The target is the phosphocarrier protein HPr from an unclassified Collinsella.

Target sequence: MQTFVYEITDPAGLHARPATSIAAEASRWPCEIIVALDRTRDRVSACDLMGLMGLDARQGDRLQVSADGSRASEALASLLPVFDF

Starting nanobody, numbered sequentially along its chain: QVQLQESGGGLVQAGGSLRLSCAASGTTVSINALGWYRQAPGKERELVAGIFDGGRLYYADSVKGRFTISRDNAKNTVYLQMNSLKPEDTAVYYCAVLEPIDEDTGILYAYWGQGTQVTVSS

Predicted starting complex, target first:
Amino acid sequence: MQTFVYEITDPAGLHARPATSIAAEASRWPCEIIVALDRTRDRVSACDLMGLMGLDARQGDRLQVSADGSRASEALASLLPVFDF
Amino acid sequence: QVQLQESGGGLVQAGGSLRLSCAASGTTVSINALGWYRQAPGKERELVAGIFDGGRLYYADSVKGRFTISRDNAKNTVYLQMNSLKPEDTAVYYCAVLEPIDEDTGILYAYWGQGTQVTVSS
């Protein structure tokens, strides 16, 4: 299992546009991909658009993005530029 | 701590070739996962090619057979050989690495270069 950390800079937080992009990209990969919010300890599948929106992640929050299973490293690398909000 | 410097970009005619270099410096000499990304005007940055665990290589479908990623560990440098270039390959190309924040946890932080412009004229 590999994990990268991302800090949200967008005043709107993890809003619909980035959540949609995350879910679309994560769904391309066969591995399990989890987004966790440090502030609340909540964890959701990166493929779950409703779950991502439900995190209520805000500017300044830290997200941990983890992948485990087949092609996990490639999946995280592909997701890296999607975390730009 | 990690600093990345891309070079090798420029203007080239369609069908031509360029070789990009990404030199890494700082307190770490080990590159665990690394990739080349590109961002065309008005588009999102995308992964183009990467080197991952065990030397596994990844290429986006749009560049397979034309681009080759490689590294020289002695020089702490990663290369992207771009052949048969097309106008749609025009973009700013970035290298990125994922490095451990803490060796015990294995949690990674992403480091980006400043980018190098590649322009392919028809």
């Amino acid at each position: 299992m590999q994990t990268f950390v991302y800090e949200i800079t967008d005043p709107a937080g993890l809003h619909a546009r980035p959540a949609t992009s995350i879910a679309a990209e994560a769904s391309r990969w066969p591995c399990e991909i989890i987004v966790a919010l440090d502030r609340t300890r909540d964890r959701v599948s990166a493929c779950d658009l409703m779950g991502l929106m439900g995190l209520d992640a805000r500017q300044g929050d830290r997200l941990q993005v983890s992948a485990d299973g087949s092609r996990a490293s490639e999946a995280l690398a592909s997701l890296l530029p999607v975390f730009d909000f | 701590q990690v600093q990345l410097q891309e070079s090798g970009g420029g203007l080239v005619q369609a069908g031509g070739s360029l070789r990009l270099s990404c030199a890494a410096s700082g307190t770490t000499v080990s590159i665990n996962a690394l990739g080349w990304y590109r961002q065309a005007p008005g588009k999102e940055r995308e992964l183009v090619a990467g080197i991952f665990d065990g030397g596994r290589l990844y290429y986006a479908d749009s560049v397979k057979g034309r681009f080759t990623i490689s590294r020289d560990n002695a020089k702490n440098t990663v290369y992207l050989q771009m052949n048969s270039l097309k106008p749609e390959d025009t973009a700013v190309y970035y290298c990125a690495v994922l490095e451990p924040i803490d060796e015990d946890t294995g949690i990674l932080y992403a480091y980006w270069g400043q980018g190098t412009q590649v322009t392919v004229s028809s």

Every structure and verdict on binding here comes from computation, not from experiment.

Candidate 1. What does A33->S, in the binder's CDR1, do to the starting design?

Prediction: The modelled interface improves greatly. Neither alanine nor serine makes steady target contact, so the added hydroxyl probably acts indirectly. Binder E44 gains a salt bridge to target R17, binder L98 settles against target A77, and binder G106 forms a backbone hydrogen bond with target T3. Hydrogen bonds from binder D53 to target Q2 and binder L108 to target V5 disappear. This becomes the working design.

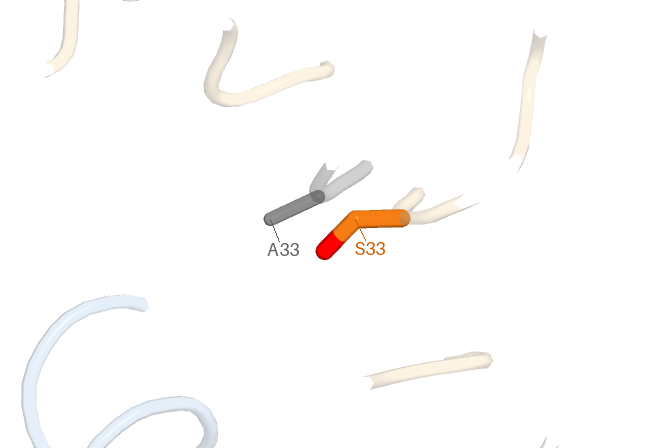
A33->S, with the old side chain gray and the new one orange; target residues, blue in close-ups, are too distant to appear. Each close-up shows one of several predicted models, with close polar atoms joined by dashes; only those that persist from model to model count as bonds in the text.

Candidate 2. How do F52->Y in CDR2 and L108->V in CDR3 fare together?

Prediction: The pair ranks far lower and is dropped. Binder Y52 lies against target S73, E74 and A77, as phenylalanine does. Binder V108 keeps the backbone hydrogen bond to target T3 but trades target Q2 for F4, and binder L98 loses target A77. This candidate alone cannot show which swap is responsible.

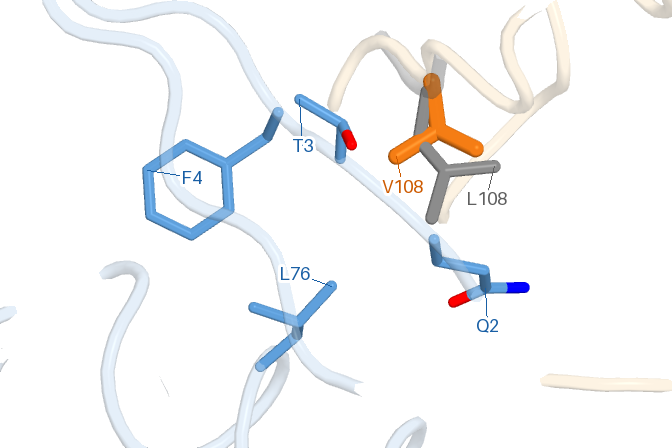
L108->V beside target Q2, T3, F4 and L76.

Candidate 3. What happens when F52->G removes the binder's side chain at this position?

Prediction: It underperforms badly in silico, and F52 stays. The phenyl ring covers target helix residues S73, E74 and A77, whereas with glycine the binder cannot be placed reliably. That broad surface probably helps seat CDR2.

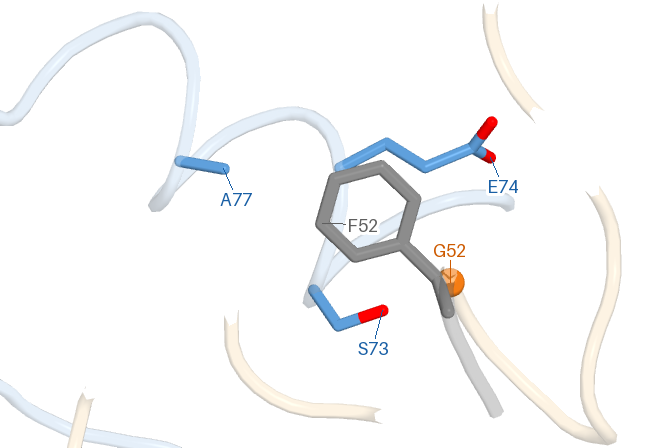
F52->G with target S73, E74 and A77.

Candidate 4. Does shortening a CDR3 side chain with I101->V matter?

Prediction: The candidate ranks lower, so I101 remains. Neither residue touches the target steadily here. Binder D53, I107 and L108 gain contacts with target Q2, V5 and F4, respectively, while binder L98, G106 and L108 lose theirs with target A77, T3 and Q2. The missing methyl group may alter how the loop sits.

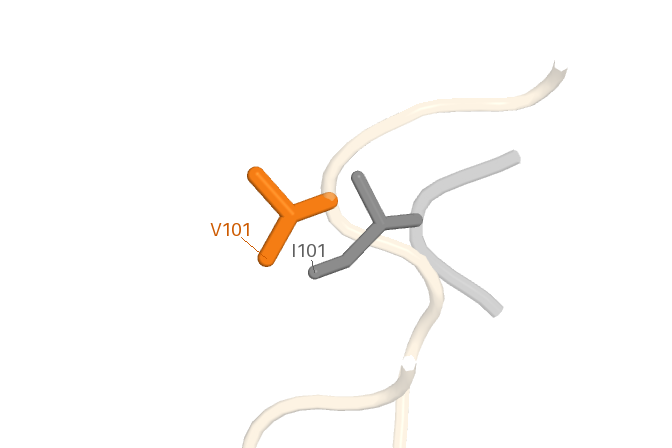
I101->V, with no target residue near enough to draw.

Candidate 5. What follows from combining D53->S and Y58->L in CDR2?

Prediction: The modelled interface deteriorates sharply, and neither swap is kept. In the working design, binder D53 hydrogen-bonds to target S73 and binder Y58 rests against target W29. The variant has no dependable placement, which could reflect losing the carboxylate, the aromatic ring or both.

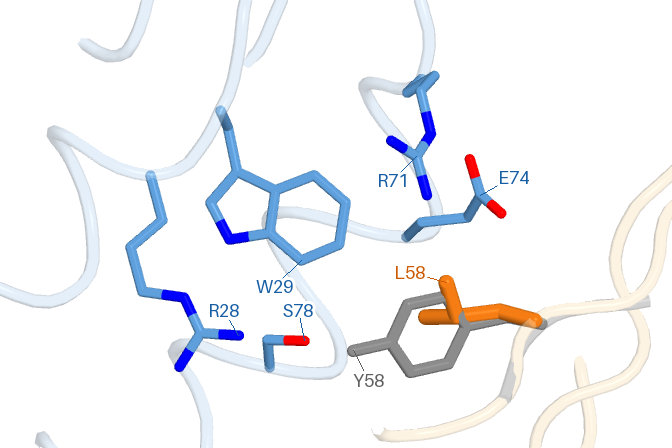
Y58->L among target R28, W29, R71, E74 and S78.

Candidate 6. Where does the CDR3 pair L98->Y and I107->V rank?

Prediction: Far lower, leaving the working design unchanged. Binder Y98 meets target A77 and L80 just as leucine does, and binder position 107 only grazes target T3 and V5 with either side chain. The contacts do not explain the drop.

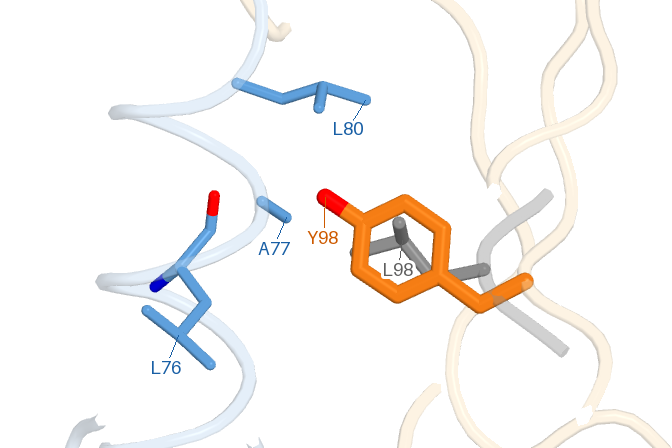
L98->Y near target L76, A77 and L80.

Candidate 7. How does the binder respond to R56->F in CDR2 with A110->V in CDR3?

Prediction: It underperforms in silico, and both swaps are discarded. Binder R56 forms a salt bridge with target E74, while the uncharged phenylalanine finds no lasting partner. Binder V110 retains alanine's contact with target L80, but binder W112 loses its own. The broken charge pair is a plausible cause, though the swaps are not tested separately.

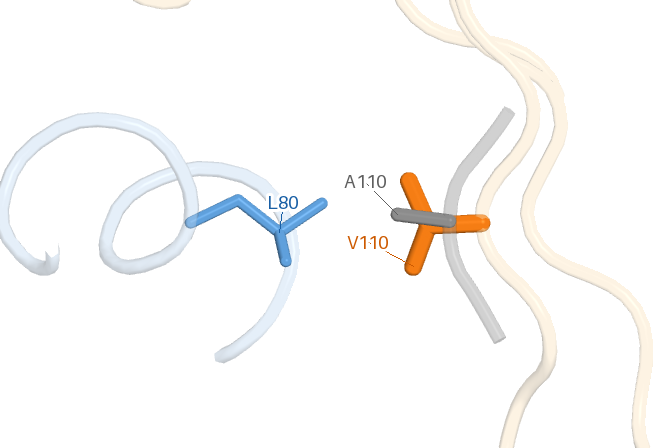
A110->V next to target L80.

Candidate 8. What is the effect of F52->T in CDR2?

Prediction: It ranks far lower and is set aside. Phenylalanine's packing against target S73, E74 and A77 gives way to an uncertain binding arrangement. Small, polar threonine, like glycine, probably cannot cover the helix as the ring does.

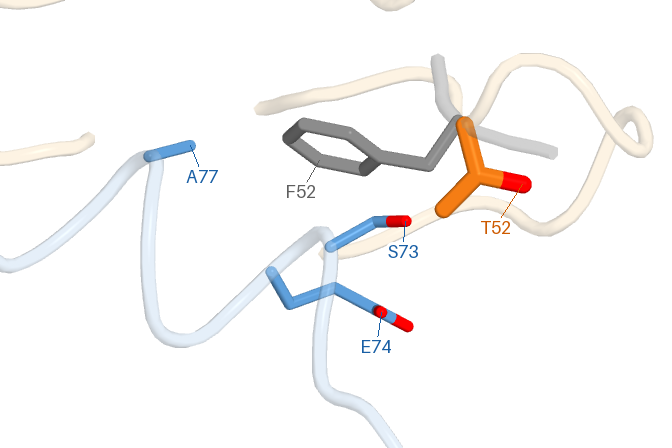
F52->T laid onto the earlier design's pose, with target S73, E74 and A77.

Candidate 9. What does the binder swap L108->V do by itself?

Prediction: The ranking is about level, and the working design keeps leucine. Valine preserves both the contact with target Q2 and the backbone bond to target T3, while binder I107 gains packing against target V5. This suggests that candidate 2 suffers from F52->Y, alone or in combination, perhaps because the added hydroxyl fits poorly.

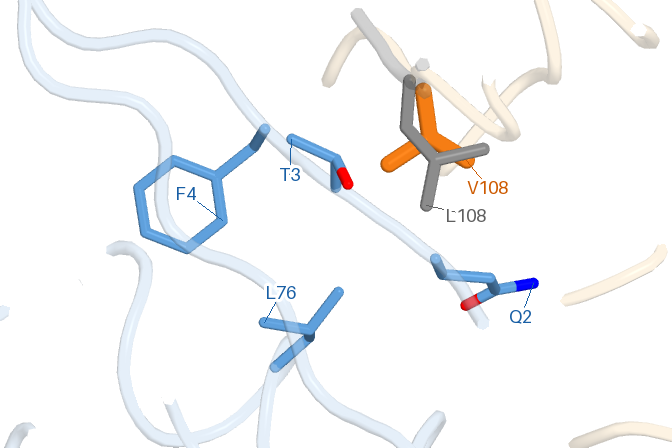
L108->V with target Q2, T3, F4 and L76.

Candidate 10. How does D104->E, in CDR3, compare with the working design?

Prediction: It performs about the same in silico and is not adopted. Neither residue engages the target steadily, so lengthening the side chain while preserving its charge appears to matter little.

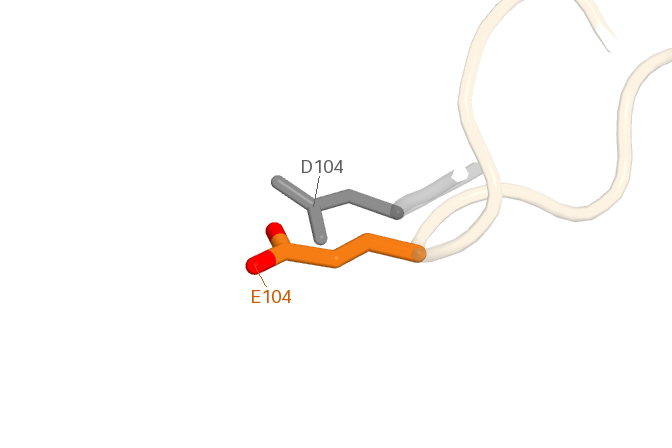
D104->E, with no target residue close enough to show.

Candidate 11. What if L108->F puts an aromatic ring into CDR3?

Prediction: The modelled interface deteriorates greatly, so the swap is rejected. The backbone bond to target T3 survives, but packing moves from target Q2 to T3. Binder W112 gains target P81, while binder E44 loses its salt bridge to target R17 and binder L98 loses target A77. The bulkier ring may shift the binder's seating.

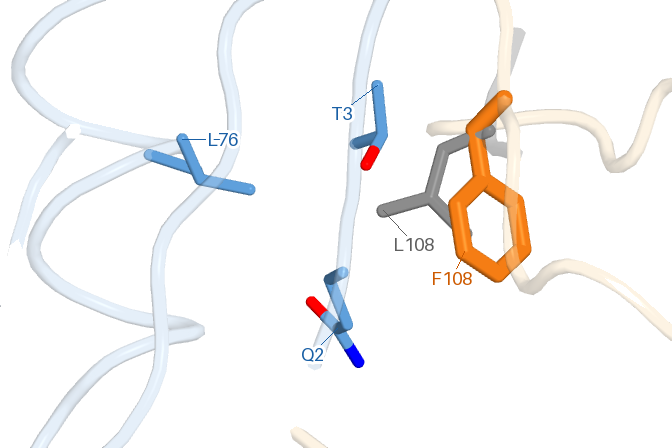
L108->F beside target Q2, T3 and L76.

Candidate 12. How does exchanging one ring for another with Y58->H in CDR2 turn out?

Prediction: The candidate ranks far lower, and tyrosine stays. Binder Y58 leans on target W29, whereas histidine merely brushes target R71. Binder L98 also loses target A77. The larger tyrosine ring seems better suited to meeting the target's tryptophan.

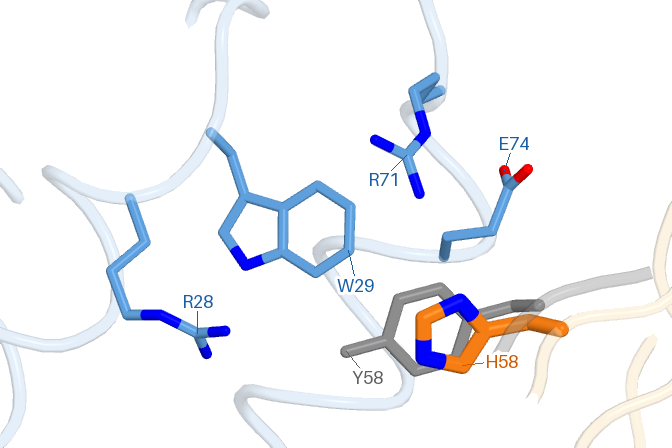
Y58->H with target R28, W29, R71 and E74.

Candidate 13. What comes of pairing I107->T with L108->F in CDR3?

Prediction: The pair underperforms by a wide margin in silico and is dropped. Binder T107 rests on target T3, which isoleucine only skims. Binder F108 leaves target Q2 for T3, F4 and L76 and adds a backbone bond to target V5. Binder I101 and Y109 also reach target V5. However, binder L98 loses target A77 and L80, and binder E44 loses target R17. Gains along the strand may come at the helices' expense.

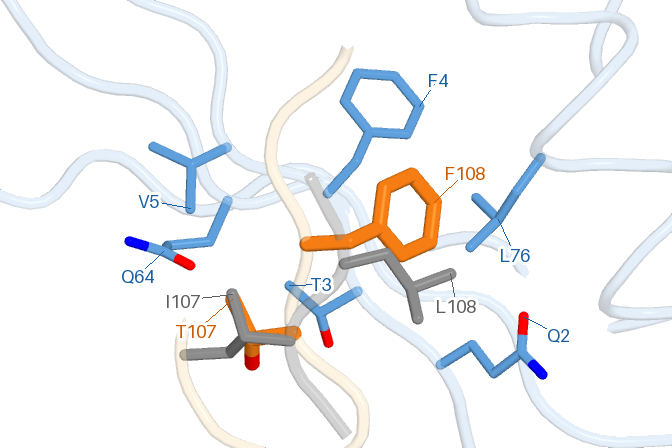
L108->F and I107->T with target Q2, T3, F4, V5, Q64 and L76.

Candidate 14. How does the binder fare with L98->Y alone?

Prediction: It ranks far lower, so leucine remains. Both side chains contact target A77 and L80, but with tyrosine the salt bridge from binder E44 to target R17 disappears. The large, partly polar ring may fit this nonpolar patch less well. This swap could by itself account for candidate 6.

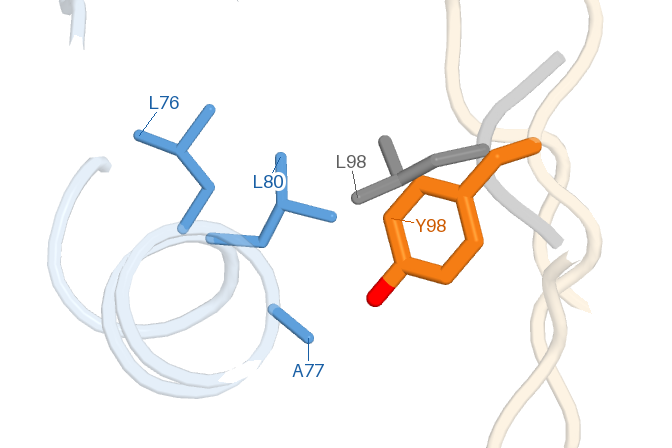
L98->Y alongside target L76, A77 and L80.

Candidate 15. What results from D53->R in CDR2 plus L98->G in CDR3?

Prediction: The modelled interface deteriorates severely, and neither swap carries forward. No reliable pose replaces the one in which binder D53 bonds to target S73 and binder L98 covers target A77 and L80. Reversing a charge and deleting a hydrophobic side chain could each contribute.

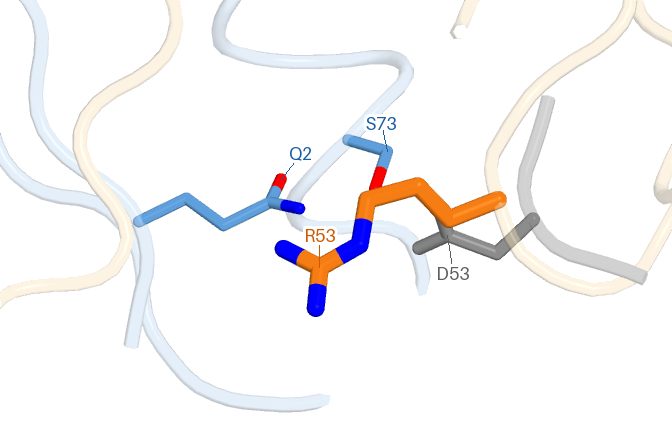
D53->R laid onto the earlier design's pose, with target Q2 and S73.

Candidate 16. What do P100->A and Y109->K do together in CDR3?

Prediction: They outperform the working design in silico, and both join it. Neither position has steady target contact before or after, although binder N32 gains a hydrogen bond to target Q2. Replacing a rigid proline and adding a charge may reshape the loop, but neither swap can be credited individually.

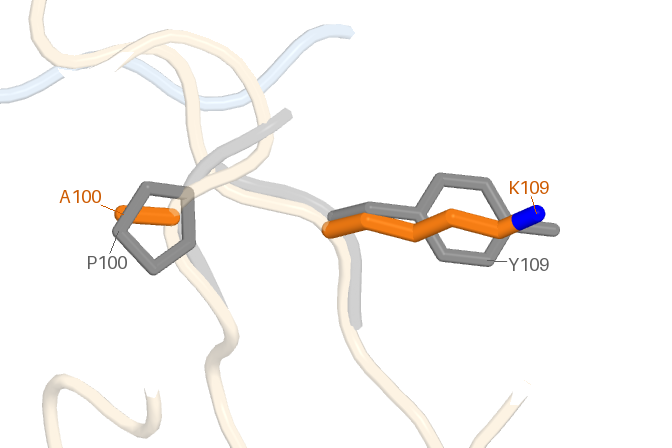
P100->A and Y109->K, with no target residue within drawing distance.

Candidate 17. How does the isomeric CDR3 swap L108->I compare?

Prediction: It ranks higher and enters the working design. Isoleucine keeps the backbone bond to target T3 but gives up leucine's contact with target Q2. Binder N32 also loses target Q2, and binder W112 loses target L80. These losses do not explain the gain. Branching near the backbone may suit strand pairing, though valine's level result suggests branching alone is insufficient.

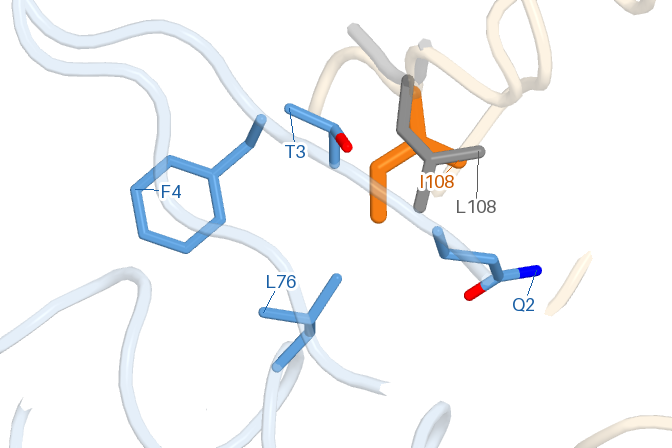
L108->I near target Q2, T3, F4 and L76.

Candidate 18. What does adding a methyl group through G106->A do in CDR3?

Prediction: The modelled interface deteriorates, so glycine is retained. Both residues make the backbone hydrogen bond to target T3, leaving no explanation in the contacts. The loop may favor a backbone shape that glycine adopts more easily.

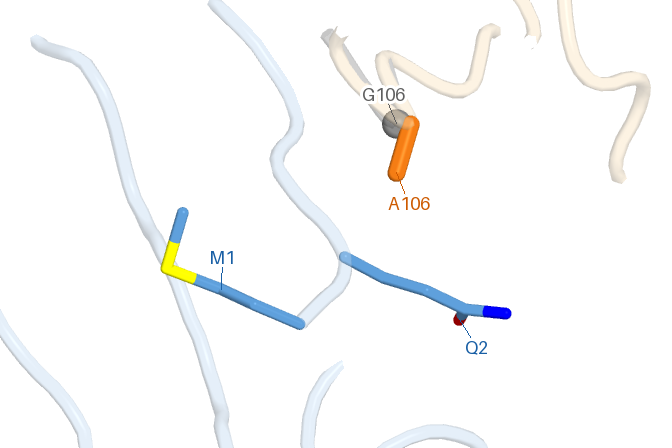
G106->A beside target M1 and Q2.

Candidate 19. Where do G106->S and I108->L together leave the binder?

Prediction: It ranks far lower, and the working design stands. Both positions keep their backbone bonds to target T3. Binder L108 adds a backbone bond to target V5 and packing against target Q2 and F4, while binder W112 regains target L80. The added contacts do not account for the decline, but candidates 17 and 18 suggest that restoring leucine and replacing glycine both carry a cost.

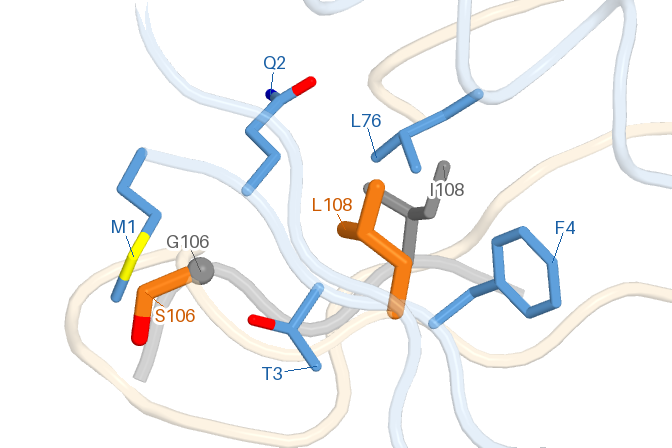
I108->L and G106->S with target M1, Q2, T3, F4 and L76.

The best design overall is candidate 17, which carries A33->S, P100->A, L108->I and Y109->K. It ranks far higher than the start, and its interface is predicted with confidence.

Final sequence: QVQLQESGGGLVQAGGSLRLSCAASGTTVSINSLGWYRQAPGKERELVAGIFDGGRLYYADSVKGRFTISRDNAKNTVYLQMNSLKPEDTAVYYCAVLEAIDEDTGIIKAYWGQGTQVTVSS

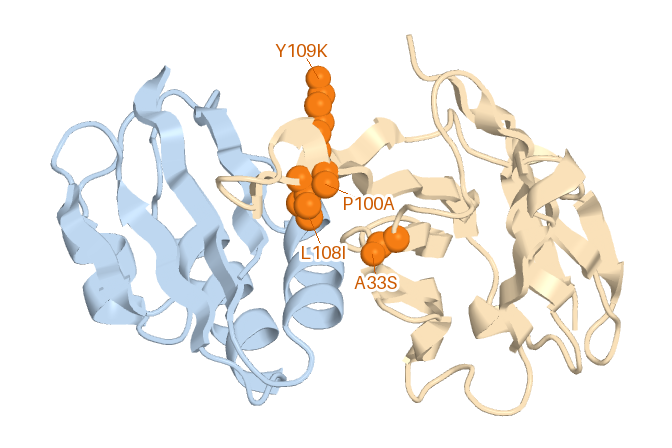
The final complex, with the target pale blue, the binder pale orange and the side chains that differ from the start as orange spheres.

The predictions favor a binder that covers the target's helical surface from S73 to P81. Binder F52 suits target S73, E74 and A77 as a plain phenyl ring, and binder L98 suits target A77 and L80 as a medium aliphatic side chain. Binder A110 and the framework residues Y37, R45 and L47 complete this patch, with Y37 hydrogen-bonding to the backbone of target A77. The framework positions are untested.

Around that core, the predictions favor tyrosine at binder position 58, which in the final design meets target W29 and E74 and hydrogen-bonds to target R28. Binder R56 offers a positive charge to target E74, and binder D53 a hydrogen bond to target S73, though support for both comes only from paired swaps. Along the target's strand, binder positions 106 and 108 bond through their backbones to target T3, with glycine and isoleucine preferred. Binder S33 and the A100 and K109 pair appear to help without steady contact.

The predictions disfavor small residues at binder position 52, aromatic rings at 98 or 108, histidine at 58, valine at 101 and replacing glycine at 106. They also give no reason to pursue extra strand contacts at the cost of packing on the target's helix.